Engineer: A phenylalanine beside a histidine marks the center of this site on peptidyl-tRNA hydrolase, and a 73-residue minibinder gathers around it.

The target sequence is: MGISDWIKKVASAQVKQAIIVRTDLELGKGKLAGQVAHASVAGYRKVLSHFPDVARKWEEEGEKKVVLKISGEKAMLTLFEQAKDAGIPASLIHDAGLTQITPGTATCFSMGPWKEEEIDKLTSELKLL

The starting binder is: DRELDELIAEEARIYRRRIARLRERAAELGPGLDWQDVDPDFDDEEFRRLREEAEESNRRILRRERELRRARR

Predicted structure:
């Protein structure tokens, strides 16, 4: 690995937001998109609250987002708790009863915006939606 | 580059201290609160100092990165 590649690796310390969605719920496309949007906004507000420097960096870098899938409520809530334990801002989204699933069901959650490196440690095994 | 690696490790330590301060604040407010539940306007002297340290750390990283790019030329 040359110096240029190493510098790019370090200089690309990026801020991104990861949104983890449950595919086992089989939400329609519009509902899923709405829940993802909700998670994105909620996550941004949490980061802005105490880490405005991170929020600004994410905005300046183009608001990179990845949407990842997970199956099952237990798996999703376990990952959500792991994110909180790691000190990564995380926001859990529940259905407000506007879908065909039981009201109060956890549908997705966001990590960040936060340091990409830290998000990757928890999400490297997940697939893109 | 060893210097850049040390700067990155220091940045990570500063972020952990910022989270730790928020957790201390949450504990002061009551049992069962997560650090993310701390009031949005909380910004005591220690938390502000840690934020300033993070900004300085980032500037040092960017400066070192520029130096390494110039040396490549």
């Amino acid at each position: 690995m040359g110096i240029s590649d190493w510098i790019k690796k370090v200089a690309s310390a990026q801020v991104k937001q990861a949104i983890i969605v449950r595919t086992d719920l089989e939400l329609g496309k519009g509902k899923l998109a709405g829940q993802v949007a909700h998670a994105s906004v909620a996550g941004y507000r949490k980061v802005l609250s105490h880490f405005p420097d991170v929020a600004r960096k994410w905005e300046e870098e183009g608001e990179k987002k990845v949407v990842l899938k997970i199956s099952g409520e237990k798996a999703m809530l376990t990952l959500f708790e792991q994110a909180k334990d790691a000190g990564i801002p995380a926001s859990l989204i529940h259905d407000a009863g506007l879908t065909q699933i039981t009201p109060g069901t956890a549908t997705c959650f966001s990590m960040g915006p936060w340091k990409e490196e830290e998000i990757d440690k928890l999400t490297s095994e997940l697939k893109l939606l | 580059d060893r210097e850049l690696d040390e700067l990155i490790a220091e940045e990570a330590r500063i972020y952990r201290r910022r989270i730790a301060r928020l957790r201390e604040r949450a504990a002061e407010l009551g049992p069962g609160l997560d650090w993310q539940d701390v009031d949005p306007d909380f910004d005591d002297e220690e938390f502000r100092r840690l934020r300033e340290e993070a900004e300085e750390s980032n500037r040092r990283i960017l400066r070192r990165e520029r130096e390494l790019r110039r040396a490549r030329r």

How do they meet?

Analyst: Every structure and outcome here is computed, not measured. The binder has two helices joined by a loop. Its Tyr15, Arg18, Ile19, Leu22 and Trp35 surround target Phe51, while its loop backbone hydrogen-bonds to target His50.

Engineer: What happens when the binder gets phenylalanine in place of Asp5 and asparagine in place of Pro40?

Analyst: That step is computed to be unfavorable. Asp5 has no steady contact, and Pro40 only grazes target Ser49 and His50. The variant cannot be placed reliably, so the cause is unclear.

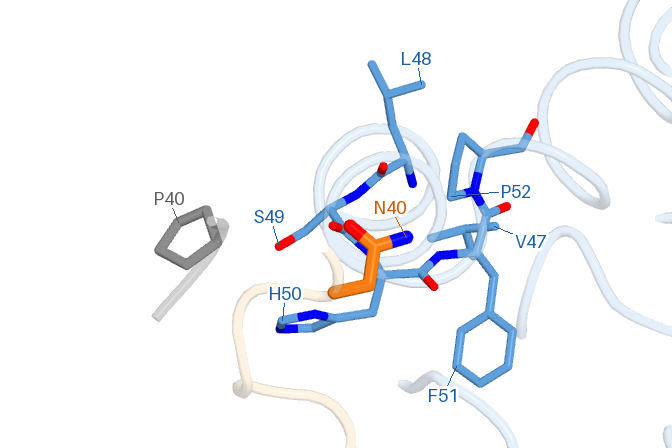
Asparagine (orange) in place of Pro40 (gray), overlaid on the earlier pose near target Ser49 and His50 (blue). In every panel, a dashed line is a polar contact in that particular model; the text counts only contacts that most of the models share.

Engineer: And histidine in place of Asp39, with phenylalanine in place of Arg69?

Analyst: This is expected to hurt. Asp39 bonds to target His50 through its backbone, and Arg69 rests against target Ile7. Histidine could offer the same backbone bond, but there is no dependable pose to check.

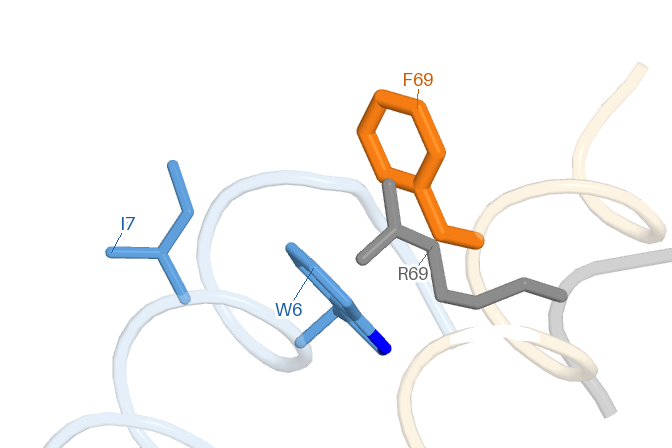
Phenylalanine in place of Arg69, with target Trp6 and Ile7.

Engineer: What about tyrosine in place of Arg18 and phenylalanine in place of Asn58?

Analyst: The pair is expected to help and becomes the running best. Tyr18 gives up arginine's salt bridge to target Asp53, stays against target Phe51 and hydrogen-bonds to His50 beside it. Where Asn58 has no steady partner, Phe58 lies against target Asp53, Val54, Lys57 and Lys115, its ring plausibly suiting the valine and the lysines' hydrocarbon stems. The pose also shifts, and neither substitution can take sole credit.

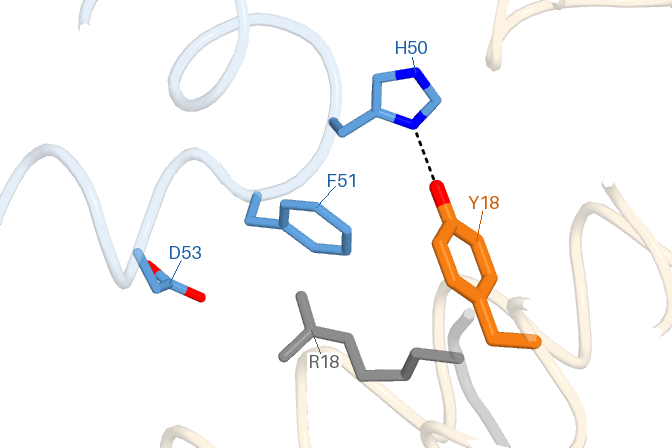
Tyrosine in place of Arg18, with target His50, Phe51 and Asp53.

Engineer: How about valine in place of Phe58 and tyrosine in place of Arg59?

Analyst: That is computed to be strongly unfavorable. No reliable pose emerges, but valine probably cannot span the ring's patch, and tyrosine lacks the charge for Arg59's salt bridge to target Asp53.

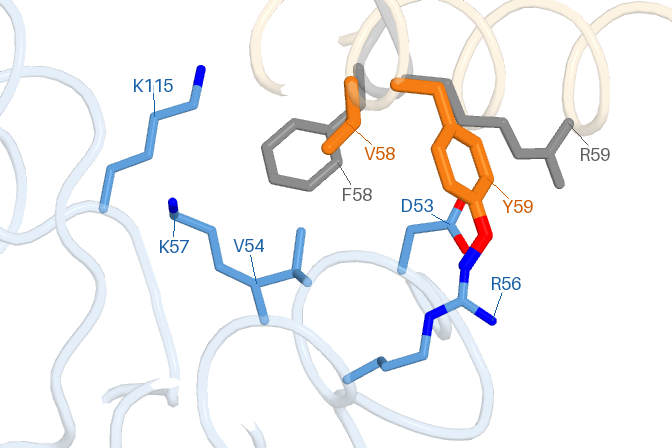
Valine in place of Phe58 and tyrosine in place of Arg59, with target Asp53, Val54 and Lys57.

Engineer: Histidine in place of Gln36, and valine in place of Arg59?

Analyst: Together they are expected to hurt badly. Gln36 touches target Lys46 and Lys84 and bonds to the backbone of target Ala90. The variant's placement is uncertain, though histidine may miss that bond and valine cannot form Arg59's salt bridge.

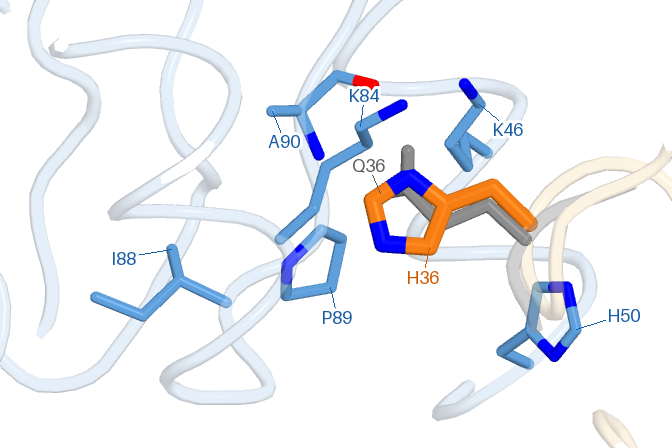
Histidine in place of Gln36, with target Lys46, Lys84 and Ala90.

Engineer: What comes of histidine in place of Trp35 and leucine in place of Pro40?

Analyst: The step is computed to be very unfavorable. Trp35 covers target Phe51, Gly87, Ile88 and Pro89 and bonds to the target backbone at Lys84, while Pro40 meets target His50. Lacking a trustworthy pose, I can only infer that a smaller ring covers less and that losing proline may loosen the loop.

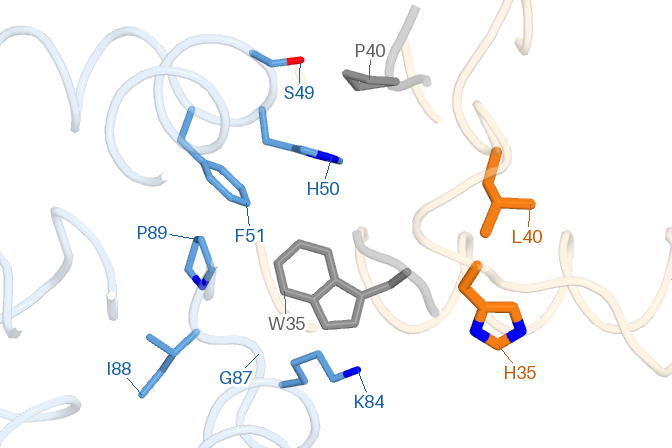
Histidine in place of Trp35 and leucine in place of Pro40, overlaid on the earlier pose near target His50, Phe51 and Pro89.

Engineer: And methionine in place of Asp34, with isoleucine in place of Phe58?

Analyst: This is expected to hurt greatly. Asp34 leans on target Lys84, and the variant's contacts are unresolved. Isoleucine is hydrophobic but branched, so it may be a poor stand-in for a flat ring.

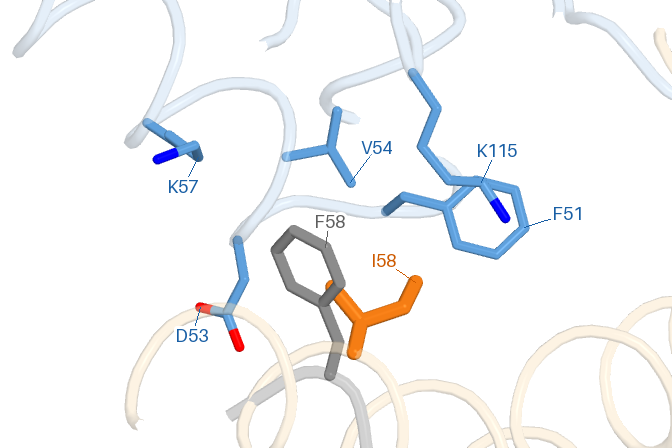
Isoleucine in place of Phe58, with target Asp53, Val54, Lys57 and Lys115.

Engineer: What about methionine in place of Arg23 and leucine in place of Arg72?

Analyst: That is computed to be roughly neutral, and the running best stays. Met23 touches target Asp85 instead of hydrogen-bonding to its backbone. Leu72 reaches target Trp6, where Arg72 has no steady contact. Gains and losses may cancel.

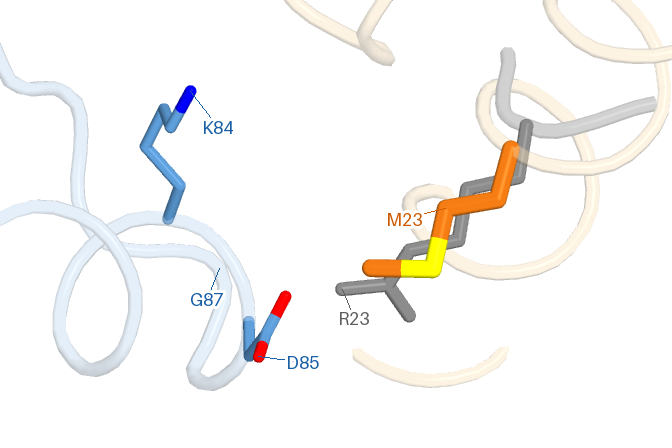
Methionine in place of Arg23, with target Lys84, Asp85 and Gly87.

Engineer: Glycine in place of Glu55, and lysine in place of Ile61?

Analyst: This is computed to be strongly favorable, and both join the running best. The direct contacts do not explain it. Position 55 only brushes target Asp53 before and after, and position 61 goes from grazing target Ala13 to sitting near the like charge of target Lys115. Removing glutamate may ease repulsion from Asp53. The effect may also be indirect, since binder Ile19 regains target Phe51 and binder Tyr15 reaches target Lys115.

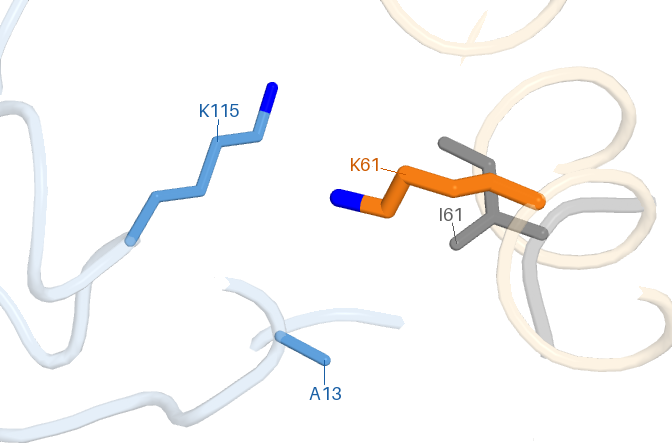
Lysine in place of Ile61, with target Ala13 and Lys115.

Engineer: How do asparagine in place of Trp35 and tryptophan in place of Phe58 fare?

Analyst: They are expected to hurt severely. No credible pose results. Asparagine presumably cannot match Trp35's broad contact with target Phe51 and Pro89, and tryptophan may be too bulky beside target Val54.

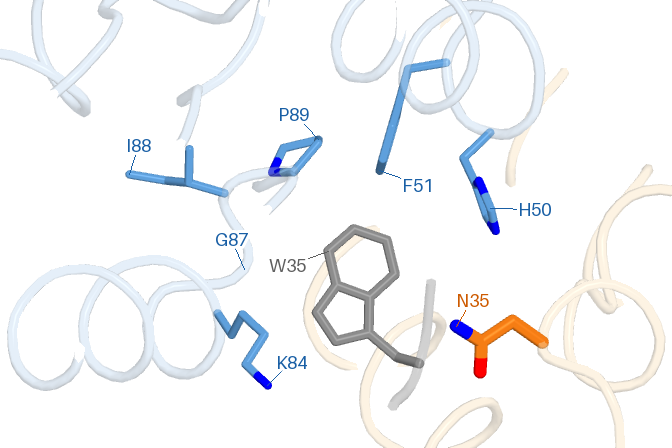
Asparagine in place of Trp35, overlaid on the earlier pose near target Phe51, Gly87 and Pro89.

Engineer: And tyrosine in place of Lys61, with valine in place of Arg69?

Analyst: That step is computed to be highly unfavorable. Tyr61 removes the like charge near target Lys115 but only skims target Gln14. Val69 loses arginine's contact with target Trp6 and Val10, perhaps for lack of reach. Binder Ile19 also leaves target Phe51.

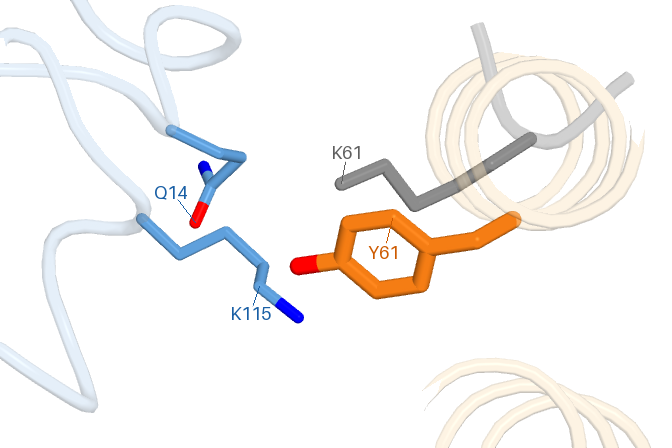
Tyrosine in place of Lys61, with target Gln14 and Lys115.

Engineer: What about arginine in place of both Gly55 and Phe58?

Analyst: It is expected to hurt a great deal. Gly55 hardly meets the target, whereas Phe58 lies against target Lys57 and Lys115. Those could repel an arginine, though the pose is too uncertain to tell.

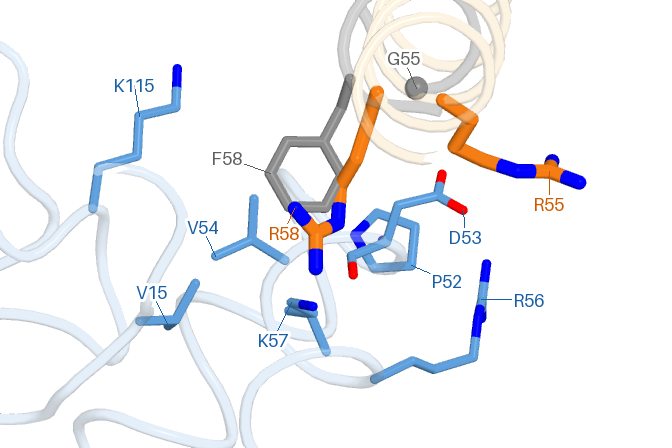
Arginine in place of both Gly55 and Phe58, overlaid on the earlier pose near target Asp53, Lys57 and Lys115.

Engineer: Lysine in place of Arg23, and asparagine in place of Arg59?

Analyst: The pair is computed to be unfavorable. Lys23 loses arginine's hydrogen bonds to the target backbone at Lys84 and Asp85, suggesting that charge alone does not preserve them. Asn59 still touches target Asp53, but without the salt bridge.

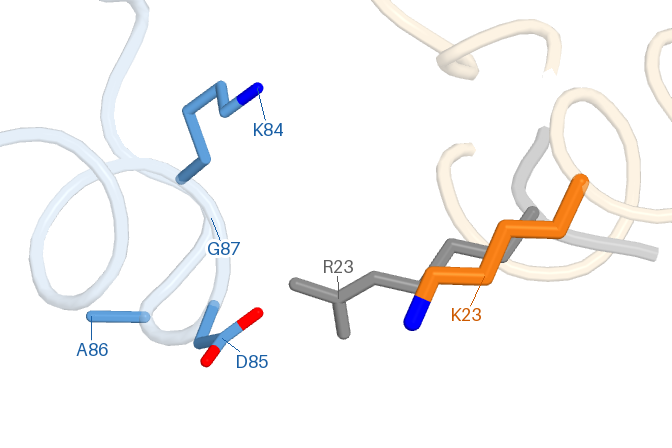
Lysine in place of Arg23, with target Lys84 and Asp85.

Engineer: What follows from glutamine in place of Leu4 and threonine in place of Gln36?

Analyst: These are expected to hurt. Gln4 drops leucine's contact with target Lys9. Thr36 touches target Lys46 and Lys84 but loses the hydrogen bonds to target His50 and Ala90. It is probably too short to reach the latter.

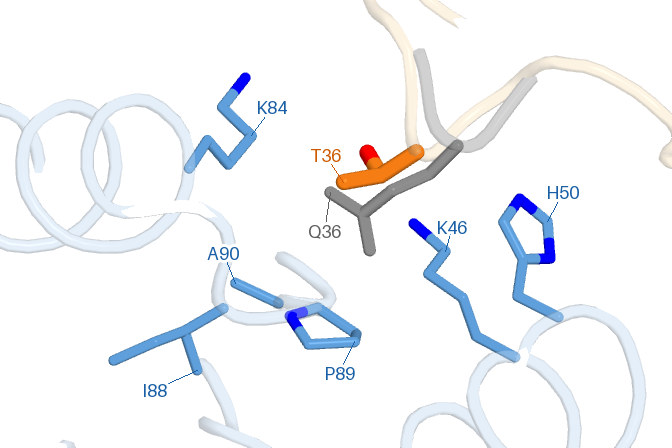
Threonine in place of Gln36, with target Lys46, His50, Lys84 and Ala90.

Engineer: And aspartate in place of Glu11, with glutamine in place of Leu68?

Analyst: That is computed to be sharply unfavorable. Asp11 keeps the salt bridge to target Lys115 but sits near target Glu118, which may repel it. Position 68 has no steady contact either way. Elsewhere, binder Ile19 slips off target Phe51.

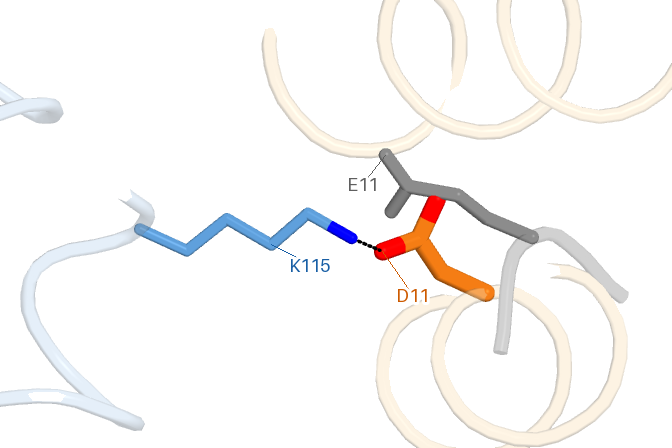
Aspartate in place of Glu11, with target Lys115.

Engineer: How about isoleucine in place of both Leu4 and Pro40?

Analyst: This is expected to hurt considerably. Ile4 loses target Lys9. Ile40 keeps target His50 and adds Ser49 beside it, yet binder Val38 loses its backbone bond to that histidine. Proline may hold the loop in a useful shape.

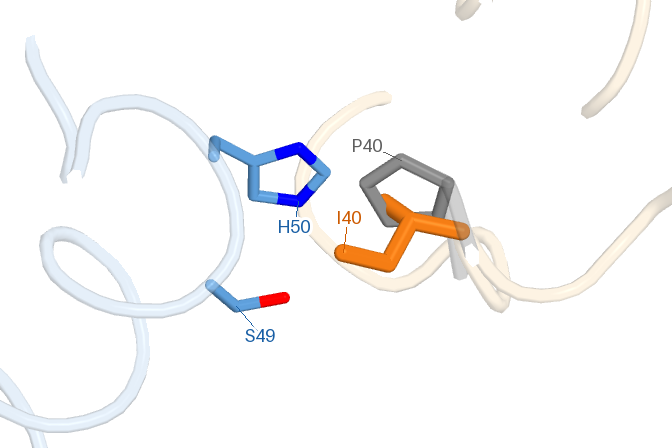
Isoleucine in place of Pro40, with target Ser49 and His50.

Engineer: Glutamate in place of Asp34, and glutamine in place of Arg51?

Analyst: The outcome is computed to be very unfavorable. Asp34 now only grazes target Lys84, while Glu34 forms a salt bridge with it but approaches the like charge of target Glu81. Gln51 retains arginine's contacts with target Ser49 and Pro52 and trades packing against target His50 for a bond to its backbone. Repulsion or lost packing may contribute, but neither clearly explains so large an effect.

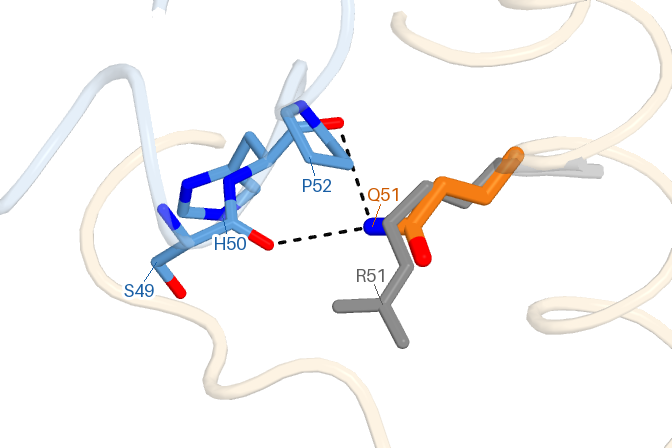
Glutamine in place of Arg51, with target Ser49, His50 and Pro52.

Engineer: What about leucine in place of Val38 and lysine in place of Arg69?

Analyst: They are expected to hurt. Leu38 loses valine's backbone bond to target His50, perhaps through a shift in the loop. Lys69 leaves target Trp6 and Val10 and merely brushes target Ser12 and Gln14. Arginine's flat tip may suit that tryptophan better.

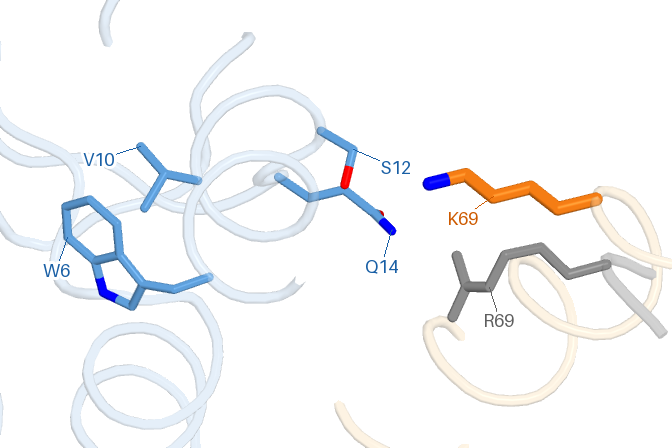
Lysine in place of Arg69, with target Trp6, Val10, Ser12 and Gln14.

Engineer: Which design comes out best overall?

Analyst: The one carrying Tyr18, Gly55, Phe58 and Lys61. It is predicted to bind far better than the start, with a confidently modelled interface.

Its sequence is: DRELDELIAEEARIYRRYIARLRERAAELGPGLDWQDVDPDFDDEEFRRLREEAGESFRRKLRRERELRRARR

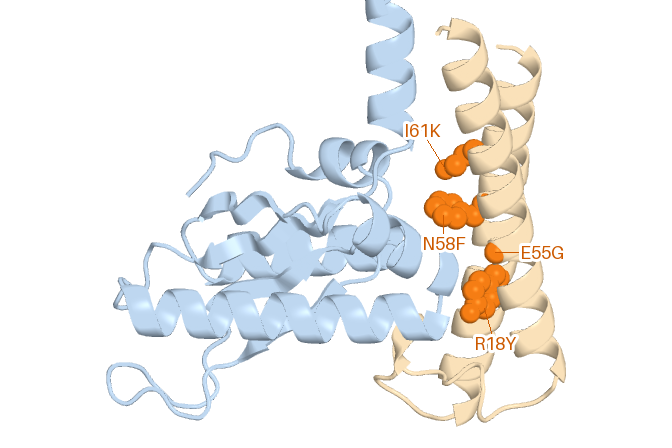
The whole final complex, with the target pale blue, the binder pale orange and the side chains that differ from the start as orange spheres.

Engineer: So what does this target want from a binder?

Analyst: Substitutions come in pairs throughout, so individual preferences are inferences. The predictions favor aromatic and hydrophobic cover for target Phe51, from binder Tyr15, Tyr18, Ile19 and Trp35, plus phenylalanine at 58 against target Val54 and the nearby lysines. They favor a loop that keeps Gln36, Val38 and Pro40, with backbone hydrogen bonds to target His50.

Around that core, they favor long side chains: Glu11 for target Lys115, Arg59 for target Asp53, and Arg69 for target Trp6 and Val10. Gly55 and Lys61 are favored together for unclear reasons, and position 23 appears to tolerate methionine.

They argue against shrinking Trp35, replacing Phe58 with a branched, larger or charged residue, removing Arg59's charge, or disturbing the loop. Even swaps that preserve charge deserve caution, since reach and shape seem to matter too.